Editing a minibinder against ADP-ribosylation/crystallin J1

The target is ADP-ribosylation/crystallin J1, or possibly one domain of it: MAGTAFGRLTSPPMTERRTESGTTTLWRPTGPEELALVEASGWTAWPPRLPEQPIFYPVLNEDYAVRIARDWNVPASGSGHVTRFEADTAFLARYPVRRAGGETILELWVPAEELTEFNRHIVGRIEVVREFHAPA

The starting design is an 82-residue minibinder: QISKEKREKIKKIVERLLKALKKDKKHNGQLLKLLKSFLSGFSKGSEEEADEPFSPFRQFLDDNPNSKIAPDFRELFKVYYE

In silico complex, binder last:
Amino acid sequence: MAGTAFGRLTSPPMTERRTESGTTTLWRPTGPEELALVEASGWTAWPPRLPEQPIFYPVLNEDYAVRIARDWNVPASGSGHVTRFEADTAFLARYPVRRAGGETILELWVPAEELTEFNRHIVGRIEVVREFHAPA
Amino acid sequence: QISKEKREKIKKIVERLLKALKKDKKHNGQLLKLLKSFLSGFSKGSEEEADEPFSPFRQFLDDNPNSKIAPDFRELFKVYYE
């Protein structure tokens, strides 16, 4: 094992395009079935919408997603999760920002038929950043 | 601008929802609070209503698509946005 392949895994320079200057952070509260499908995708994609769900509603503020997950999803299903992901800012420009309340309660409306393409513009993985559970 | 007829349809659906949610206040407390707040503002005809007053309900139903109250909320959205 003369090589420094392991050492290079710890320190080799890698060419990396910075996506953070061209990406927008989005959040989404999830129910347990949707979360399981996101996990099954390898944390890369949102599942197709049900017929009664013509729009996918990611939000632009973590606090709003937290309110839904903690205050509404926990009482309804016993748990609530908040996810966070990045998506290409240039792609998102096609979706108007909708105000659901004051300046920090903002969401996008992504038509269901566009969700497959939307998933291709997610940068990196979808991550769980908050979890809430009903008391035992 | 909501017509008188549309406003009355919305109020009837909301009252039906409130009645259904009150059957299980332990689990519906936050939904009840928010729906009552909506009805109070809607009854006053406030010009400063939120742009998307049903966003929390739409977010909830996305996460809970098989909720027993989902059909009544879908009817509400259909009437409000038509």

The site combines exposed aromatics (Tyr57, Trp72, Trp109) with charged residues (Arg28, Arg49, Glu107). The binder lays its third helix across this surface, while its second helix meets the target's Trp72 and its fourth reaches the target loop carrying Glu52. All structures and changes in binding described here are computed, and none has been checked by experiment. Each mutant is built on the best design so far, called the reference, and compared with it.

Mutant 1. Threonine goes in place of Arg58, a third-helix residue that hydrogen-bonds to the target's Tyr57, rests on its Trp109 and forms a salt bridge with its Glu107. Predicted binding is far weaker. No reliable pose emerges, but a short, neutral side chain probably cannot span those partners.

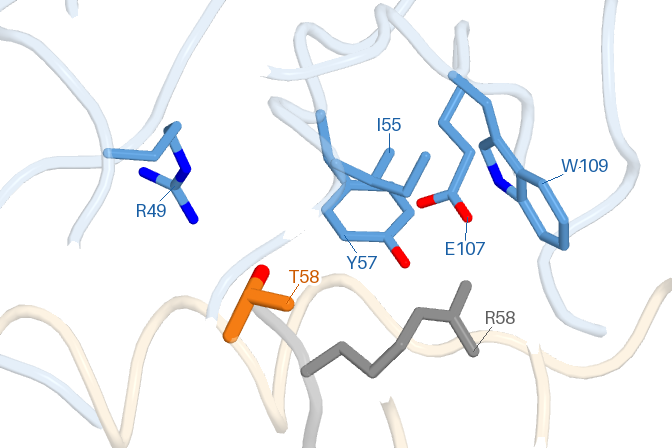
Threonine (orange) in place of Arg58 (gray), with target residues including Tyr57, Glu107 and Trp109 in blue. Each close-up shows one of several predicted models, with close polar atoms joined by dashes; the text goes by what most predictions agree on, which may be fewer bonds.

Mutant 2. Asparagine goes in place of both Gln59 and Asp63. The glutamine hydrogen-bonds to the target's Glu107 and Tyr57 backbone; the aspartate bonds to the target's Asn73, near its Glu34. This mutant is predicted to bind worse and cannot be placed with confidence. Shortening residue 59 may put its partners out of reach, though the edits are not separated.

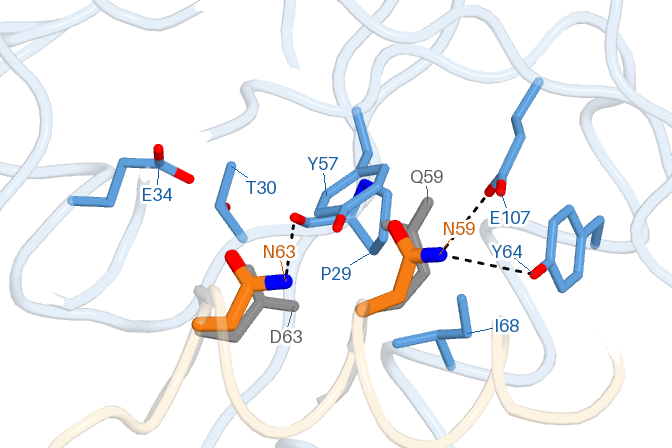
Asparagine in place of Gln59 and Asp63, with target Glu34, Tyr57 and Glu107.

Mutant 3. The binder takes asparagine in place of Asp51 and glutamine in place of Glu52. Both acids touch the target's Arg99, and the glutamate also pairs with target Arg98. Together the edits are predicted to be strongly deleterious. There is no dependable pose to inspect, but removing negative charge beside arginines plausibly costs attraction.

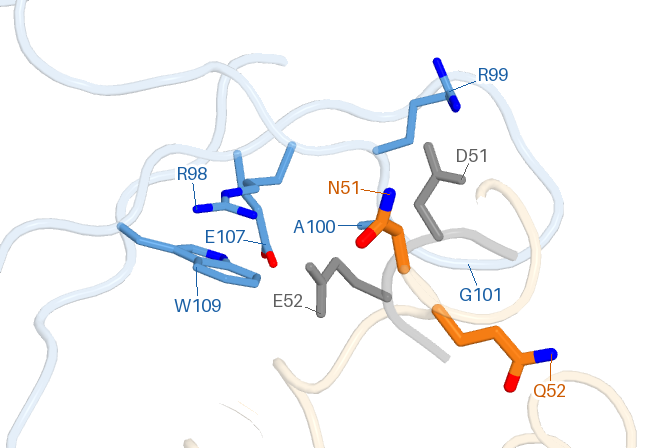
Asparagine and glutamine in place of binder Asp51 and Glu52, with target Arg98 and Arg99.

Mutant 4. Isoleucine goes in place of Leu31, which touches target Trp72, and tyrosine in place of binder Glu52, which lies against target Arg98, Arg99 and Trp109. The result is expected to be a much weaker binder. Its pose is uncertain, so lost charge, added bulk and altered branching all remain possible causes.

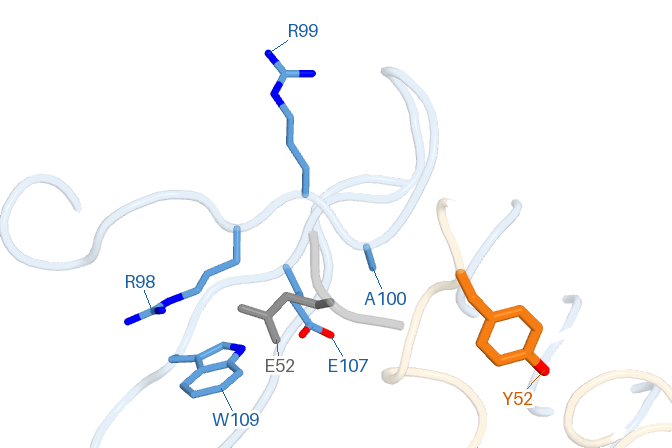
Tyrosine in place of binder Glu52, laid onto the earlier design's pose, with target Arg98, Arg99 and Trp109.

Mutant 5. Threonine goes in place of Pro56, which sits within the third helix against target Trp72. Predicted binding is stronger, and this becomes the reference. Threonine keeps that contact, binder Gln30 bonds to the backbone of target Asp71, and binder Glu48 reaches target Gly101 and Gly102, although binder Glu52 loses its bonds to target Arg98 and Arg99. Removing proline restores a backbone NH, which may let the helix settle better.

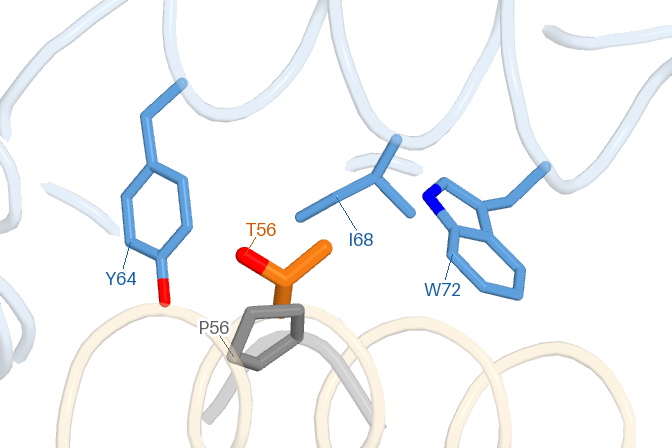
Threonine in place of Pro56, with target Tyr64, Ile68 and Trp72.

Mutant 6. Glutamate goes in place of Asn64, a binder loop residue that hydrogen-bonds to target Asn73. The edit is predicted to be deleterious. Glutamate finds no lasting partner, the pose shifts, and binder Leu34 leaves target Trp72. A longer side chain that cannot donate a hydrogen bond seems a poor substitute for this amide.

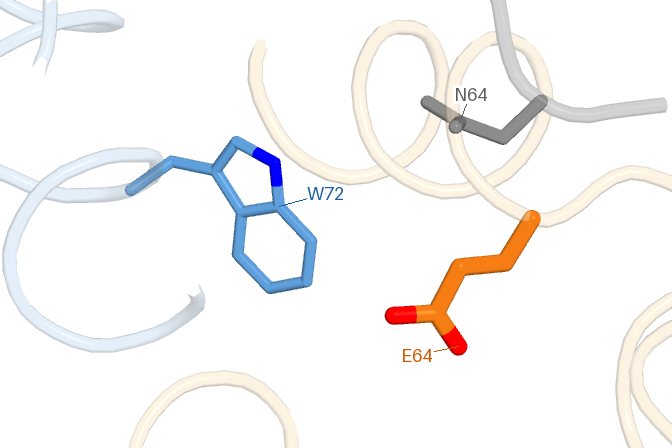
Glutamate in place of Asn64, with target Trp72 and the old binder laid onto the new pose.

Mutant 7. Glutamate in place of Asn64, the partner of target Asn73, now comes with glycine in place of Ala70, a fourth-helix residue without a stable target contact. The pair is predicted to bind worse. Neither new residue holds onto the target and the pose again moves, suggesting the same difficulty at position 64.

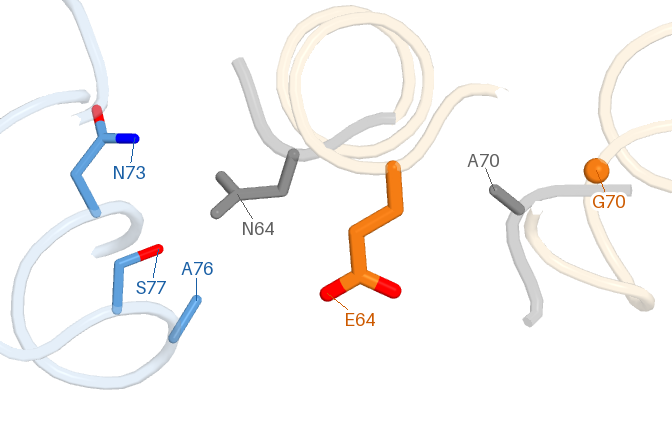
Glutamate in place of Asn64 and glycine in place of Ala70, with target Asn73, Ala76 and Ser77.

Mutant 8. Tyrosine goes in place of Phe60, which lies on target Trp72 and Ala76, and arginine in place of the loop residue Pro65, which touches target Leu50 and Gln53. Predicted binding is much weaker. Tyrosine adds a contact with target Asn73 and arginine bonds to the backbone of target Pro48, but binder Asp63 loses its hold on that asparagine and binder Thr56 leaves the tryptophan. The new contacts may come at the expense of better ones.

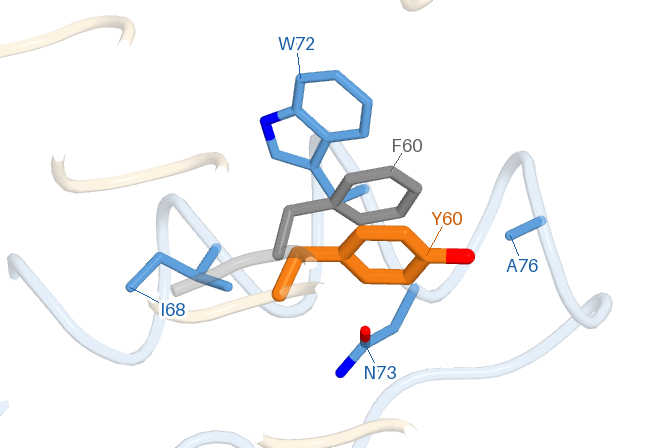
Tyrosine in place of Phe60, with target Trp72, Asn73 and Ala76.

Mutant 9. Valine goes in place of Ser55, which hydrogen-bonds to the backbone of target Ala100, and histidine in place of Arg74, which touches target Glu52. This is expected to be a far weaker binder, and it has no trustworthy pose. Branched valine may crowd position 55, though the histidine could also be responsible.

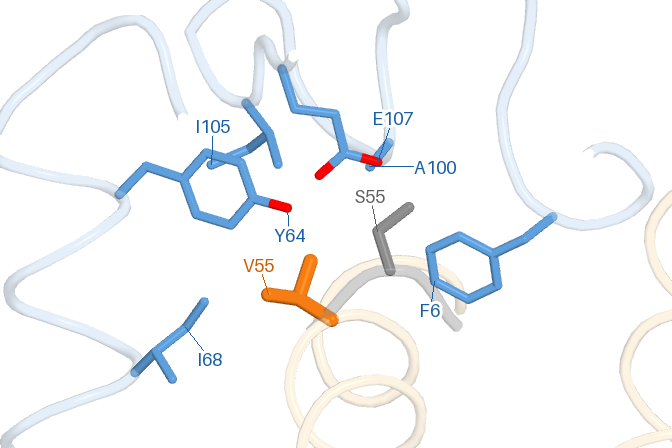
Valine in place of Ser55, with target Tyr64, Ala100 and Glu107.

Mutant 10. Asparagine goes in place of Asp63, which in the reference pairs with target Arg28 but lies close to the like-charged target Glu34. Isoleucine goes in place of Arg74, the neighbour of target Glu52. The mutant is predicted to bind far better and becomes the reference. Asn63 keeps the bond to target Asn73 and adds one to the backbone of target Pro29, while Ile74 settles on target Pro54. Binder Lys33 also gains target Trp72. Reduced repulsion and new hydrophobic packing are both plausible reasons, and neither edit can be credited alone.

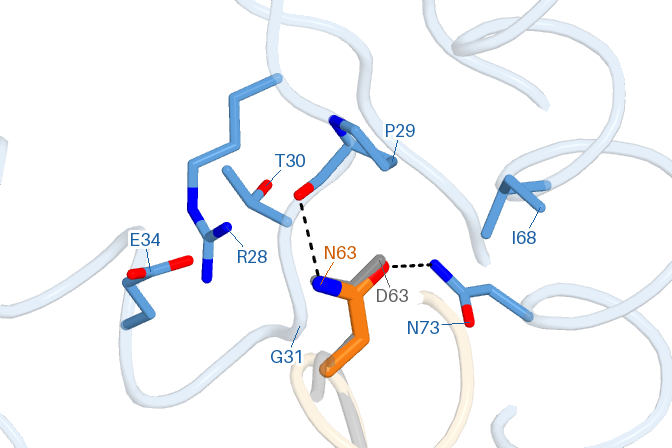
Asparagine in place of Asp63, with target Arg28, Pro29, Glu34 and Asn73.

Mutant 11. Aspartate goes in place of both Glu52 and Arg58 of the binder, which now form salt bridges with target Arg67 and Glu107, respectively. The combination is predicted to be highly deleterious. Both bridges vanish and the pose shifts, with Asp52 touching target Ala100 and Asp58 turning to target Arg28 and Arg49. The charge reversal may pull the helix into a less favorable position.

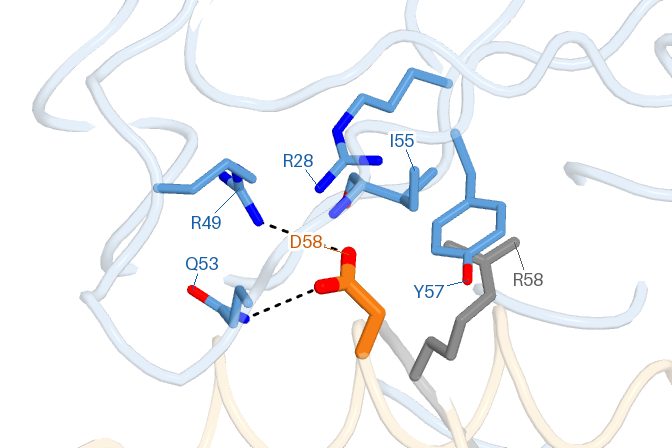
Aspartate in place of Arg58, with target Arg28, Arg49 and Tyr57 and the old binder laid onto the new pose.

Mutant 12. Glutamate goes in place of Phe60, which contacts target Trp72 and Ala76, and aspartate in place of Asn63, which bonds to target Pro29 and Asn73. The pair is predicted to be roughly neutral, and the reference stays. Glu60 still touches the tryptophan, and Asp63 regains both its bridge to target Arg28 and its proximity to target Glu34. The edits may offset each other, or both may matter little.

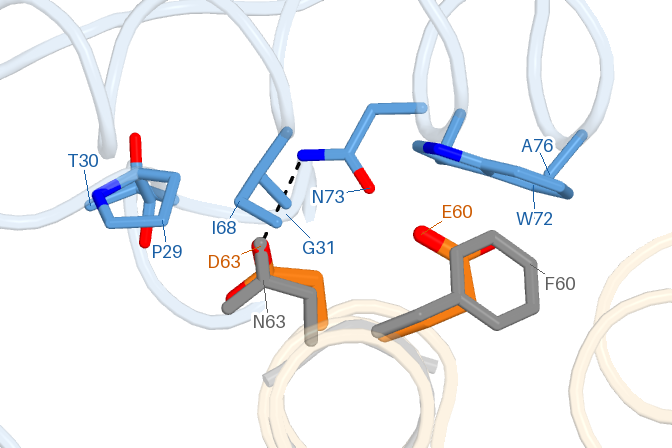
Glutamate in place of Phe60 and aspartate in place of Asn63, with target Pro29, Trp72 and Asn73.

Mutant 13. Glutamate in place of Asn64 returns on the current reference, where the asparagine still bonds to target Asn73. Predicted binding is weaker. Glutamate bonds to target Ser77 instead, and binder Asn63 also loses target Asn73, so the new bond apparently fails to cover the losses.

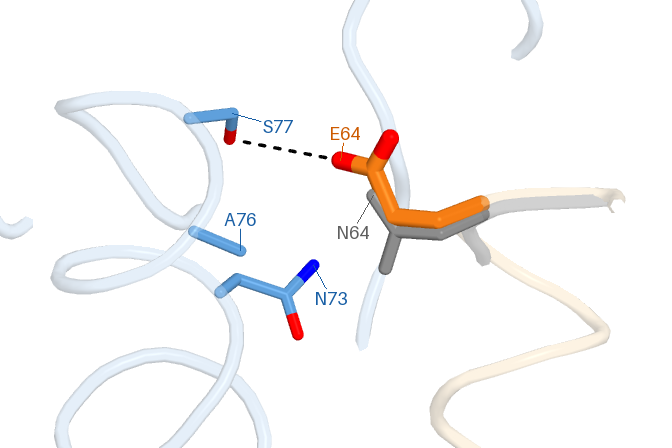
Glutamate in place of Asn64, with target Asn73, Ala76 and Ser77.

Mutant 14. Tyrosine goes in place of Ser55, which bonds to target Ala100, and asparagine in place of Ser67, which only grazes target Glu52. This mutant is predicted to bind much worse. Tyrosine touches the alanine without bonding, Asn67 has no persistent partner, and binder Lys33 leaves target Trp72. The ring may be too bulky here, although its effect is not isolated.

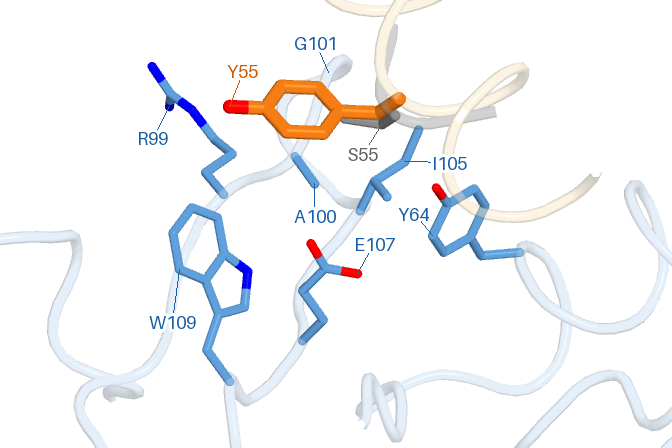
Tyrosine in place of Ser55, with target Tyr64, Ala100 and Ile105.

Mutant 15. The sole edit is tyrosine in place of Phe60, against target Trp72 and Ala76. It is predicted to be deleterious. The ring keeps both partners, but binder Gln30 loses its bond to the tryptophan's backbone, binder Lys33 loses its packing there, and binder Asn63 moves its bond from the backbone of target Pro29 to that of Thr30. Accommodating the hydroxyl seems to disturb the surroundings.

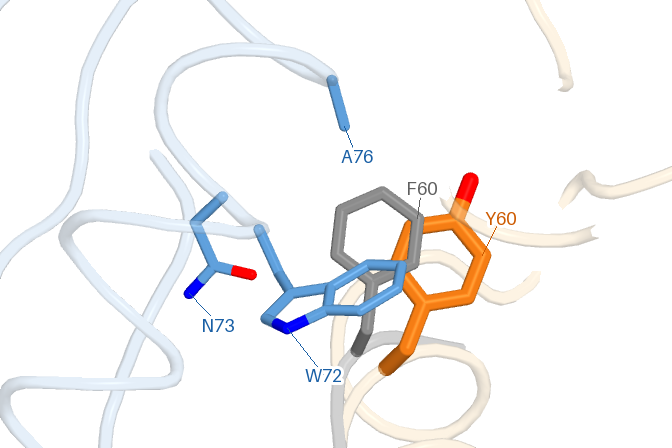
Tyrosine in place of Phe60, with target Trp72, Asn73 and Ala76.

Mutant 16. Alanine goes in place of Ser55, which bonds to the backbone of target Ala100, and glycine in place of Ala70, which now rests on target Glu52. This is expected to be a stronger binder, and both edits are kept. Ala55 retains the packing without the hydrogen bond, while Gly70 hardly reaches the glutamate. The contacts do not explain the gain, though alanine's preference for helices may contribute.

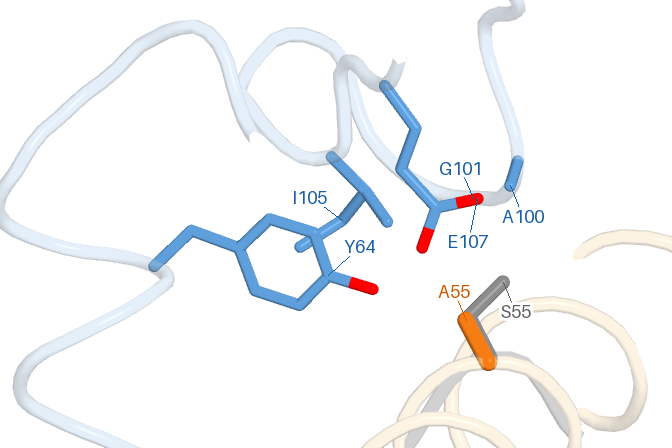
Alanine in place of Ser55, with target Tyr64, Ala100 and Glu107.

The best design is mutant 16, which carries Ala55, Thr56, Asn63, Gly70 and Ile74. Its interface is modelled with confidence, and it is predicted to bind far better than the start: QISKEKREKIKKIVERLLKALKKDKKHNGQLLKLLKSFLSGFSKGSEEEADEPFATFRQFLDNNPNSKIGPDFIELFKVYYE

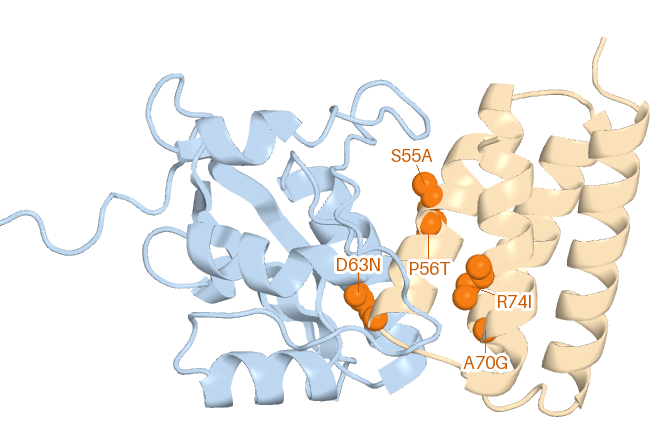
The final complex, with the target pale blue, the binder pale orange and side chains that differ from the start as orange spheres.

Against this target, the predictions favor a third helix with long polar side chains, Arg58 and Gln59, reaching the target's Tyr57 and Glu107, followed by a loop in which Asn64 bonds to target Asn73. Binder Asp62, never varied, pairs with target Arg28 and Arg49. Binder Gln30, Lys33, Leu34, Thr56 and Phe60 surround target Trp72, with threonine preferred to proline at 56 and phenylalanine to tyrosine at 60. A small residue at binder position 55, a neutral amide at 63 and a hydrophobic residue at 74 are also favored, though only on the evidence of paired edits.

The predictions disfavor threonine at binder position 58 and glutamate at 64. Paired edits also argue against an acid at 58, bulk at 55 and replacing the binder's Glu52. A new hydrogen bond or salt bridge is not enough to improve predicted binding, so weigh each against the contacts it displaces.